A binder must repay the cost of stripping water from its target, which means covering nonpolar surface while finding partners for the polar groups around it. The site here, on a DUF982 domain-containing protein from Bradyrhizobium, is mostly helical and mixes alanines, leucines and a tryptophan with charges of both signs.

The target sequence is: MGWSAPFDTPIALPGRRELVTLRDAGAYIAALPTATQHRTEWQAAAEALLLVAEGGGDPMLARIGMMRALNAGKPAPVAEPRRKRARTYRLIR

The starting design, an 85-residue minibinder, is: SEEEEAEEEEERGLPLTLRISYRLKRRAKRLLAAGKLSDEKAKETRKMIKKLEKIIKKVEGKKKVSDEDAEKAFDVIEEADDAIN

Modelled complex:
């Protein structure tokens, strides 16, 4: 019933894709690998989404859950594992 | 209710498509059992249960479903949600 409700602002995804409605967010989660869906952040996003879609809550709650889950998977600006870099030449040292 | 809360707790760990499909199927079965639906509504409700069962069978046990299959599953979910709720 509420699955057609739009977010206040579409959720931007990589590749110029957008999630406009709760239904779009649901389909996005559904297409994630099952192991990813089991991660705590995606479980929380799914819970918030269901609460709003079925219970008529504020779509902003679902949006927040989605953004937290999407951001949790993003690499921070952290150096790559430097242990794989050149200074590890124990074969000649 | 206690019964409804227990069922929701058991479903909480499932992939989203399965969680929603089981919830809708359970609700549809309860509507049929109540015996208050017209013959036409009961027929449509049984049809929706069959569609939901097909989705469950298609996605259960898979490590990932395609974007296309997820979209198709949610088309059925929305249709069933509109018909049942």
């Amino acid at each position: 019933m509420g699955w057609s409700a739009p977010f206040d602002t579409p959720i931007a995804l990589p590749g110029r894709r957008e999630l406009v409605t709760l239904r779009d967010a649901g389909a996005y989660i559904a297409a994630l690998p099952t192991a990813t869906q089991h991660r705590t952040e995606w479980q929380a996003a799914a819970e918030a989404l269901l609460l709003v879609a079925e219970g008529g809550g504020d779509p902003m709650l679902a949006r927040i859950g989605m953004m937290r889950a999407l951001n949790a998977g993003k690499p921070a600006p952290v150096a790559e594992p430097r242990r794989k870099r050149a200074r590890t030449y124990r074969l000649i040292r | 209710s206690e019964e409804e809360e227990a069922e929701e707790e058991e479903e909480r760990g499932l992939p989203l498509t399965l969680r929603i499909s089981y919830r809708l199927k359970r609700r549809a079965k309860r509507l049929l059992a109540a015996g208050k639906l017209s013959d036409e509504k009961a027929k449509e409700t049984r049809k929706m249960i069959k569609k939901l069962e097909k989705i469950i069978k298609k996605v259960e046990g898979k490590k990932k479903v395609s974007d296309e299959d997820a979209e198709k599953a949610f088309d059925v979910i929305e249709e069933a949600d509109d018909a049942i709720n």

All structures and binding outcomes here are computed predictions, with nothing measured in the lab. Each trial alters the incumbent, the best design so far. Changed residues belong to the binder, and their contact partners to the target.

## Trial 1

Binder Arg23 forms a salt bridge with target Glu54, Lys63 hydrogen-bonds to Thr34 through its backbone, Ala70 rests on Ala30 and Ala31, and Asp81 contacts Met1 and Trp3. Would R23L/K63L/A70G/D81A make a stronger or weaker binder?

Weaker, by prediction. Leu63 keeps the backbone bonds, but Leu23 loses the salt bridge, and Gly70 and Ala81 only graze the target. These losses probably share the blame.

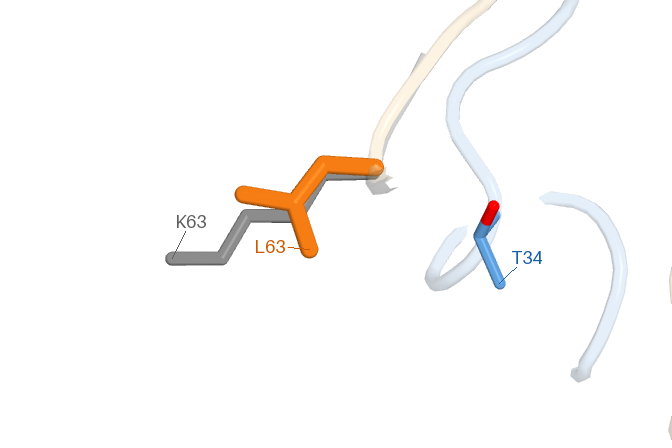
K63L beside target Thr34, with the old side chain gray, the new one orange and target residues blue. Here and below, any dashes link polar atoms that lie close in one sampled model; the text follows the consensus of the predictions, so the two can differ.

## Trial 2

Binder Ser66, in a loop, brushes target Ala31, while Glu78 on helix 4 lies against Trp3 and pairs with Arg23. Does S66D/E78D bind more poorly than the incumbent?

Yes, predicted binding is poorer. Asp66 remains peripheral and Asp78 keeps Trp3, but target Arg23 loses its salt bridges to binder positions 71 and 78 and its packing with Phe74, a likely cause.

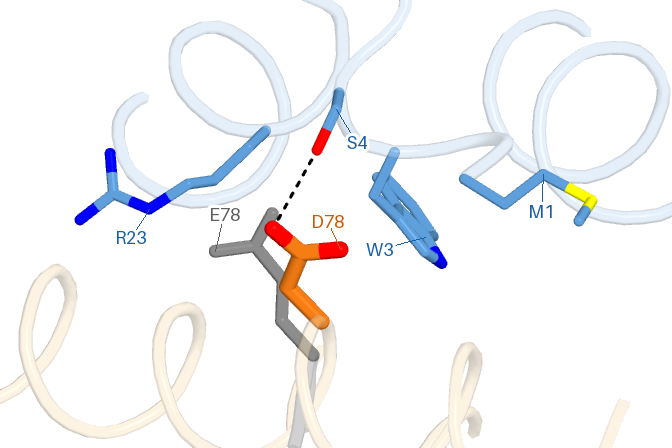
E78D with target Trp3, Ser4 and Arg23.

## Trial 3

Binder Leu16 on helix 2 nestles against target Gly26, Ile29 and Leu50. Lys63 bonds to Thr34, Lys64 holds Ala31 and Pro33, and Glu71 pairs with target Arg23. Is L16F/K63A/K64Y/E71D favorable or unfavorable?

Unfavorable, as modelled. Phe16 adds Trp3, Ala46 and Leu49, and Ala63 and Asp71 preserve their bonds, but Tyr64 loses the hydrogen bond to Ala31. The loosened loop may outweigh the added packing.

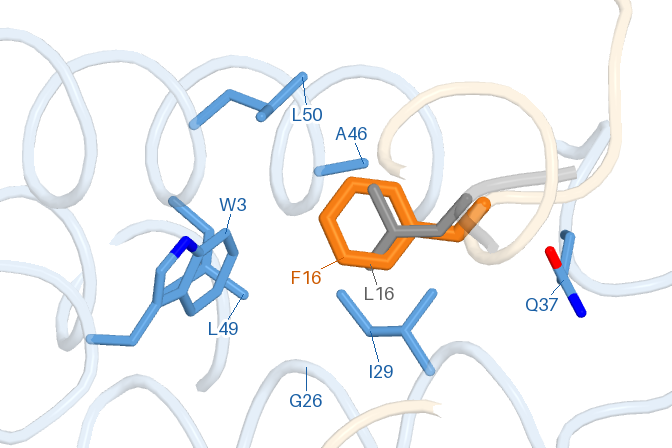
L16F among target Trp3, Ile29, Ala46, Leu49 and Leu50.

## Trial 4

Binder Lys64 bonds to the backbone of target Ala31 and leans on Pro33, and Asp81 does likewise with Met1 and Trp3. What is the verdict on K64V/D81L?

Much weaker predicted binding, with no reliable placement of the binder. Neither new side chain can hydrogen-bond, which may release both anchors.

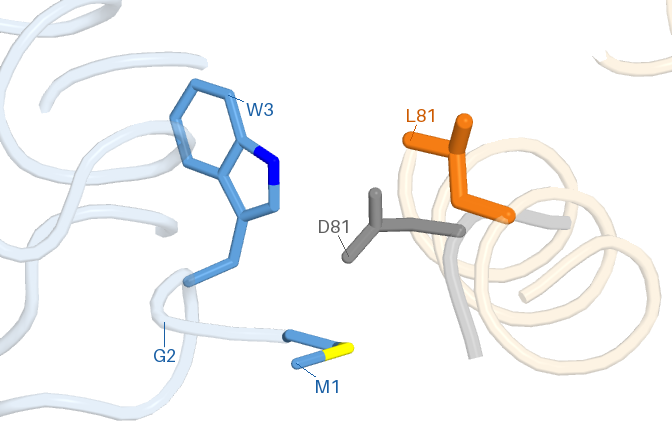
D81L laid onto the earlier design's pose, near target Met1, Gly2 and Trp3.

## Trial 5

On helix 4, binder Asp75 pairs with target Arg23, and Asp81 meets Met1 and Trp3. Would D75W/D81L make the complex more or less stable?

Far less stable, the prediction says, and its geometry is uncertain. Replacing both carboxylates with hydrophobic groups presumably forfeits their polar bonds. D81L is again a suspect, though it is not tested alone.

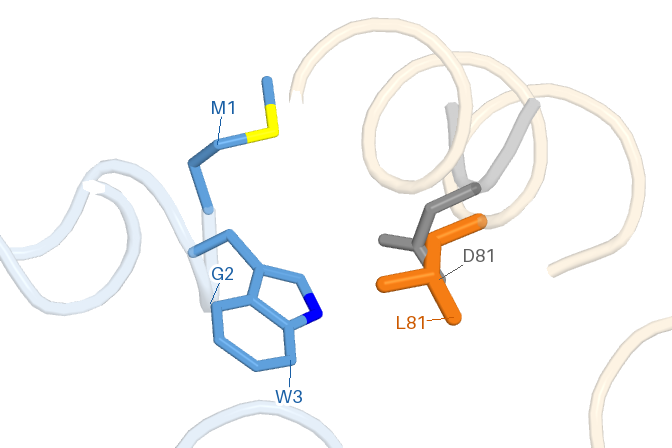
D81L near target Met1, Gly2 and Trp3.

## Trial 6

On helix 2, binder Leu16 covers target Gly26, Ile29 and Leu50, and Ile20 covers Trp3 and Leu50. What does L16S/I20V do to affinity?

It lowers the computed affinity. Val20 keeps both partners, but Ser16 retains only its backbone bond to Gln37. Despite gains elsewhere, including a salt bridge from binder Arg27 to Glu54, small, polar serine seems a poor cover for this nonpolar patch.

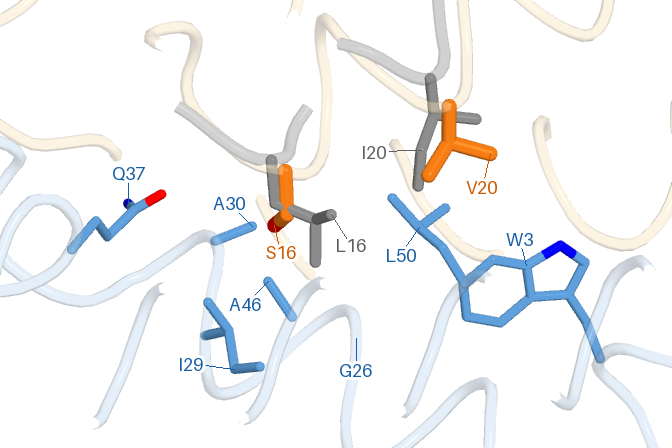
L16S/I20V with target Trp3, Gly26, Ile29 and Leu50.

## Trial 7

Binder Asp75 and Glu78 both form salt bridges with target Arg23, and Glu78 also touches Trp3. Would you call D75E/E78D a stronger or weaker binder?

Stronger, by prediction, and it becomes the incumbent. Asp78 keeps Trp3 and Arg23 and adds a hydrogen bond to Ser4, while Glu75 only skims Arg23 and binder Glu71 loses its bonds there. Since E78D also appears in the losing trial 2, its value probably depends on the surrounding acids.

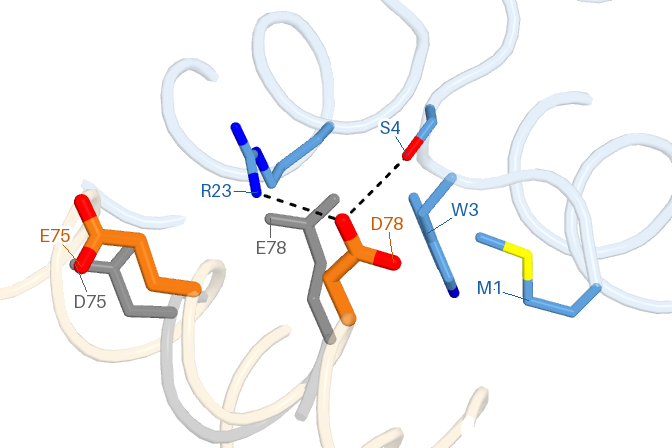
D75E/E78D with target Trp3, Ser4 and Arg23.

## Trial 8

Binder Pro15 lightly touches target Thr34 and Gln37, and Ser66 brushes Ala31. Lys63 bonds to Thr34, and Asp78 engages Trp3, Ser4 and Arg23. Does P15Y/K63L/S66F/D78F bind less well than the incumbent?

Yes, far less well in the prediction, which settles on no dependable arrangement. Phe78 cannot form a salt bridge, and the new rings may crowd the interface.

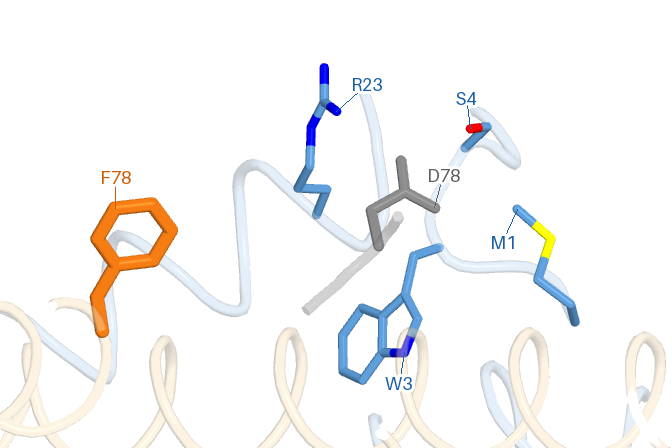
D78F laid onto the earlier design's pose, near target Trp3, Ser4 and Arg23.

## Trial 9

Binder Lys63 holds target Thr34 through its backbone, and Ile77 on helix 4 just reaches Trp3. Is K63L/I77Q favorable or unfavorable for binding?

Strongly unfavorable, as computed, with no trustworthy structure. The old contacts do not explain so large a loss, although Ile77 might support the binder's own fold.

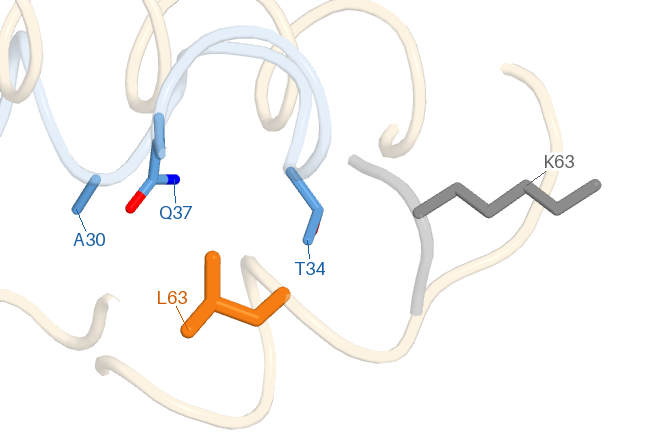
K63L laid onto the earlier design's pose, near target Ala30, Thr34 and Gln37.

## Trial 10

On helix 2, binder Thr17 grazes target Ala30, and Ile20 sits against Trp3 and Leu50. What is the verdict on T17S/I20V?

Favorable: predicted binding strengthens, and both changes carry forward. Ser17 still grazes Ala30, and Val20 keeps only Trp3. The contacts offer no clear explanation, though smaller side chains may let the helix seat better.

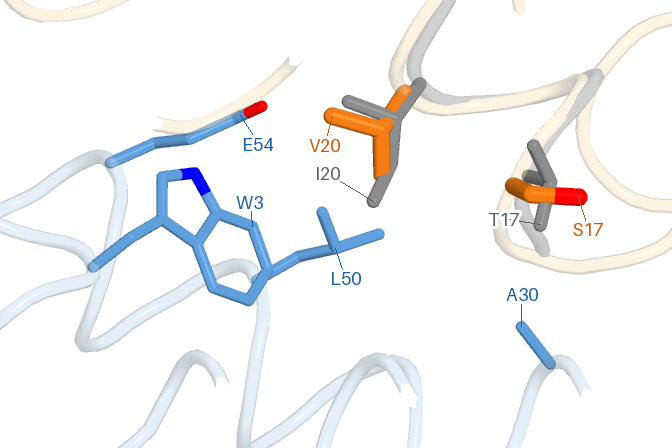
T17S/I20V with target Trp3, Ala30 and Leu50.

## Trial 11

Binder Leu16 lies on target Gly26, Ile29 and Leu50, with Ser17 close to Ala30. With L16Q/S17D, would the complex be more or less stable?

It is predicted to be much less stable, and the binder cannot be placed with confidence. Burying an amide and a charge against nonpolar surface is probably costly.

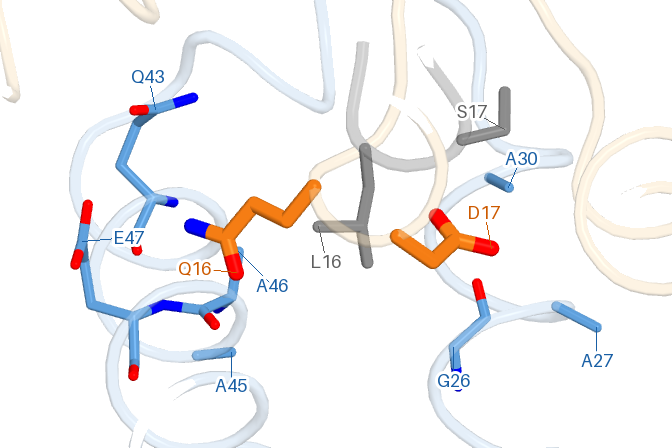
L16Q/S17D laid onto the earlier design's pose, near target Gly26, Ala30 and Ala46.

## Trial 12

In the binder's loop, Lys63 bonds to target Thr34, while Lys64 bonds to Ala31 and rests on Pro33. How does K63D/K64Q affect affinity?

Predicted affinity holds about steady, so the incumbent stays. Gln64 keeps its partners and adds Leu32. Asp63 still bonds to Thr34 through its backbone, which likely explains why reversing the charge is tolerated.

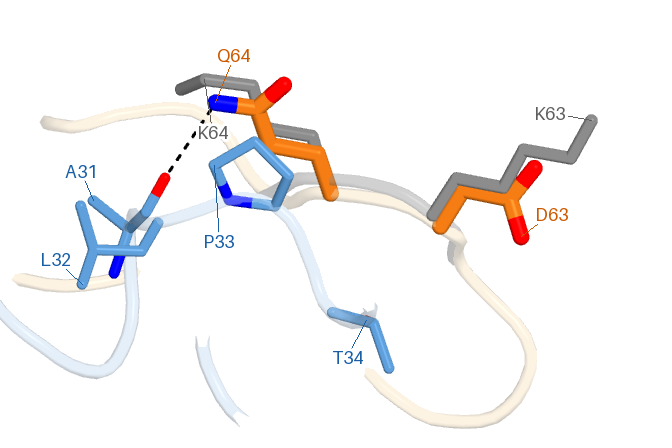
K63D/K64Q along target Ala31, Leu32, Pro33 and Thr34.

## Trial 13

Binder Leu16 contacts target Gly26, Ile29 and Leu50, while Asp78 touches Trp3 and pairs with Arg23. Would L16M/D78Y give a stronger or weaker binder?

A far weaker one, as modelled. Met16 trades Gly26 for Ala46 and Leu49. Tyr78 bonds to the backbone of target Arg23 and Ala27 but gives up Trp3 and the salt bridge, plausibly the greater harm.

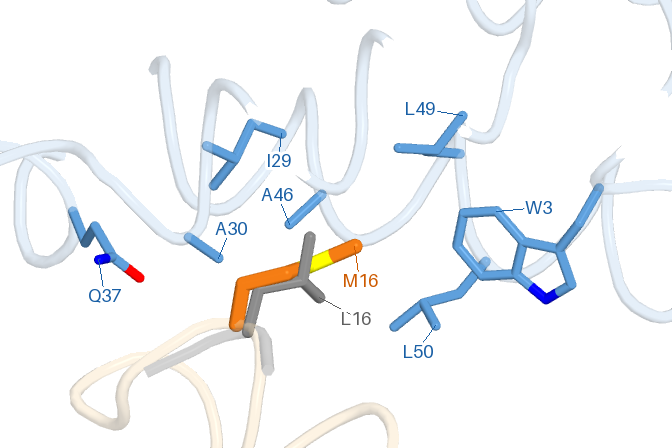
L16M among target Ile29, Ala46, Leu49 and Leu50.

## Trial 14

The backbone of binder Gly13 bonds to target His38, and Asp67 skims Arg17 and Ala31. In this incumbent, Glu75 rests on target Arg23 and Ile77 on Trp3. Does G13T/D67Q/E75D/I77M bind more poorly?

Yes, predicted binding falls sharply. Thr13 keeps its bond, Gln67 meets Ala31 and Asp75 gains a salt bridge to Arg23, but Met77 leaves Trp3. That loss may matter, though the contacts hardly account for the size of the drop.

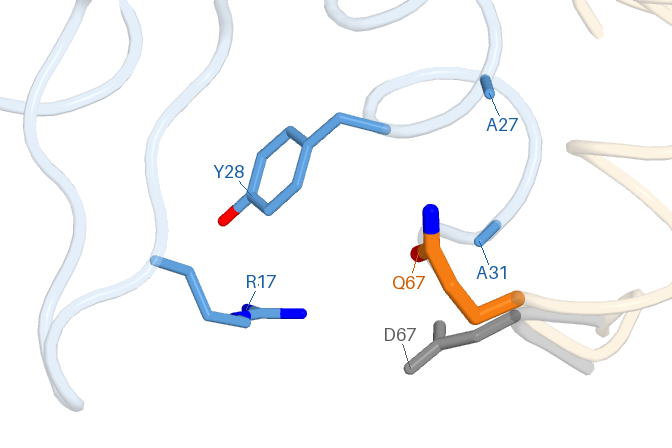
D67Q near target Arg17 and Ala31.

## Trial 15

Binder Leu14 has no steady partner, Leu16 covers target Gly26, Ile29 and Leu50, Ser17 brushes Ala30, and Lys63 bonds to Thr34. Is L14G/L16F/S17A/K63D favorable or unfavorable?

Neither: it looks neutral in the prediction and is not kept. Phe16 adds Trp3, Ala46 and Leu49, Gly14 grazes Thr34 and His38, and Ala17 and Asp63 keep the old contacts. Binder Pro15 slips off Thr34, so a more flexible loop may offset the ring's packing.

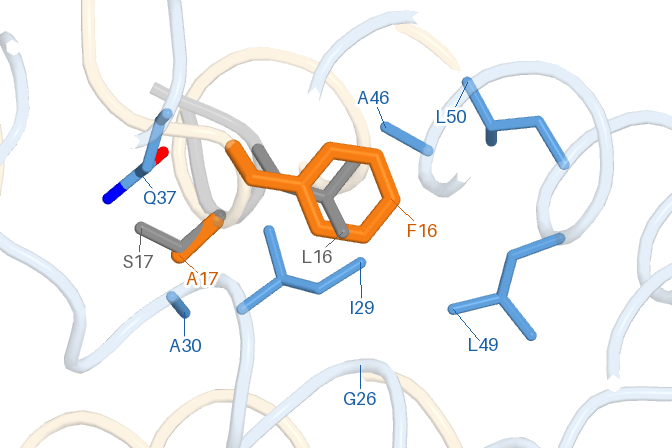
L16F/S17A with target Ile29, Ala30, Ala46, Leu49 and Leu50.

## Trial 16

Binder Gly13 and Lys63 make backbone bonds to target His38 and Thr34, while Val20 and Glu75 lean on Trp3 and Arg23, respectively. What is the verdict on G13N/V20I/K63E/E75D?

Unfavorable, with weaker predicted binding. The backbone bonds survive and Ile20 regains Leu50, but Asp75 scarcely reaches Arg23, and binder Leu16 shifts from Gly26 to Ala46. Partly undoing trials 7 and 10 may disturb the fit.

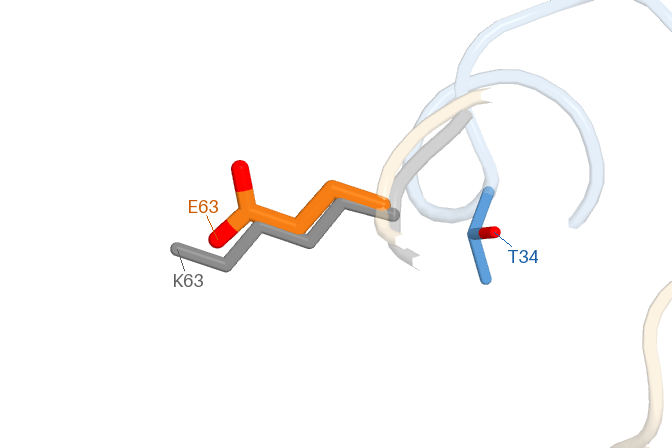
K63E beside target Thr34.

## Trial 17

Binder Arg12 grazes target Gln43 and Glu47, and Lys62 bonds to Thr34. Ala70 and Phe74 together cover Gly26, Ala27, Ala30 and Ala31, with Phe74 also on Trp3. Would R12N/K62T/A70M/F74Y leave the complex more or less stable?

Far less stable, by computation, with no clear binding geometry. Those small target residues allow a close approach, perhaps leaving no room for methionine or an added hydroxyl.

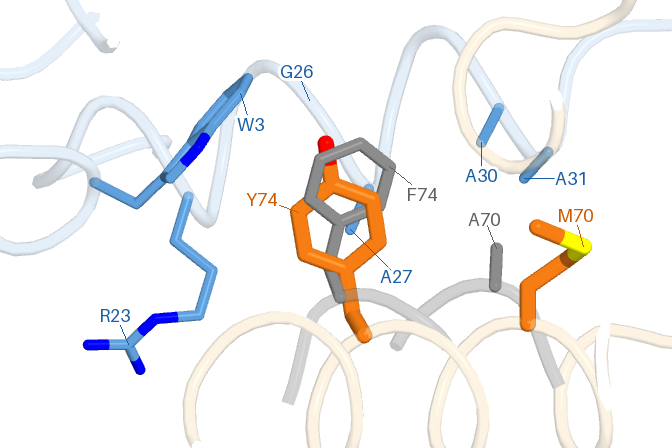
A70M/F74Y facing target Trp3, Gly26, Ala27, Ala30 and Ala31.

## Trial 18

Binder Leu16 touches target Gly26, Ile29 and Leu50, Leu18 has no lasting contact, and Lys63 and Lys64 hold Thr34, Ala31 and Pro33. What does L16F/L18I/K63D/K64Q do to affinity?

It raises predicted affinity, giving a new incumbent. Phe16 adds Trp3, Ala46 and Leu49, Asp63 keeps Thr34, Gln64 adds Leu32, and binder Arg23 gains Leu50. Ile18 stays off the target. Fuller packing by the ring plausibly helps, but trials 12 and 15 are neutral, so the credit goes to the combination.

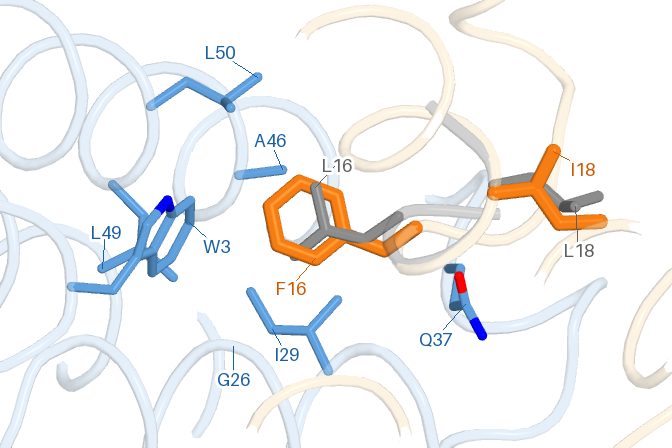
L16F/L18I with target Trp3, Ile29, Ala46, Leu49 and Leu50.

## Trial 19

Binder Val20 touches target Trp3, binder Arg23 engages Leu50 and Glu54, Ala70 faces Ala27, Ala30 and Ala31, and Glu75 rests on target Arg23. Would V20Y/R23I/A70Y/E75Q be a stronger or weaker binder?

Much weaker, by prediction, and no credible arrangement emerges. The tyrosines probably overfill tight spaces, and Ile23 cannot pair with Glu54.

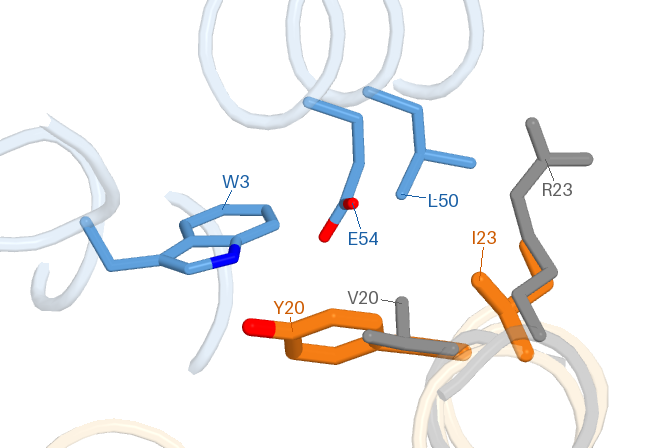
V20Y/R23I near target Trp3, Leu50 and Glu54.

## What this target wants

The best design comes from trial 18. It carries L16F/T17S/L18I/I20V/K63D/K64Q/D75E/E78D and is predicted to bind far better than the start.

Its sequence is: SEEEEAEEEEERGLPFSIRVSYRLKRRAKRLLAAGKLSDEKAKETRKMIKKLEKIIKKVEGKDQVSDEDAEKAFEVIDEADDAIN

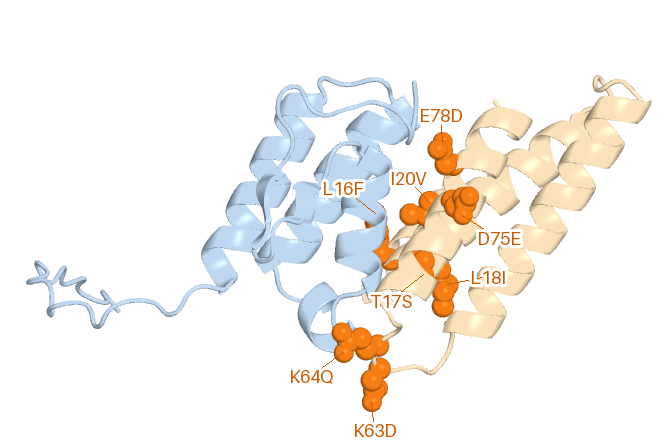
The final complex, with the target pale blue, the binder pale orange and side chains that differ from the start as orange spheres.

The predictions favor a nonpolar center. Binder position 16 suits a large hydrophobic side chain, with phenylalanine reaching from target Trp3 across Ile29, Ala46, Leu49 and Leu50. Binder Val20, Phe74 and Ile77 gather around Trp3, while small Ala70 fits against the target's alanines.

Around that center, they favor complementary charges: binder Arg12 and Arg19 for target Glu47, binder Arg23 for target Glu54, and binder Asp78, accompanied by Glu75, for target Arg23. Binder positions 13, 62 and 63 bond through the backbone, whereas position 64 suits a hydrogen-bond donor such as lysine or glutamine.

They disfavor polar residues at binder position 16, bulk at 20 and 70, aromatic rings at 78, and replacing Ile77 or Asp81. Because every trial combines changes, each of these preferences remains an inference.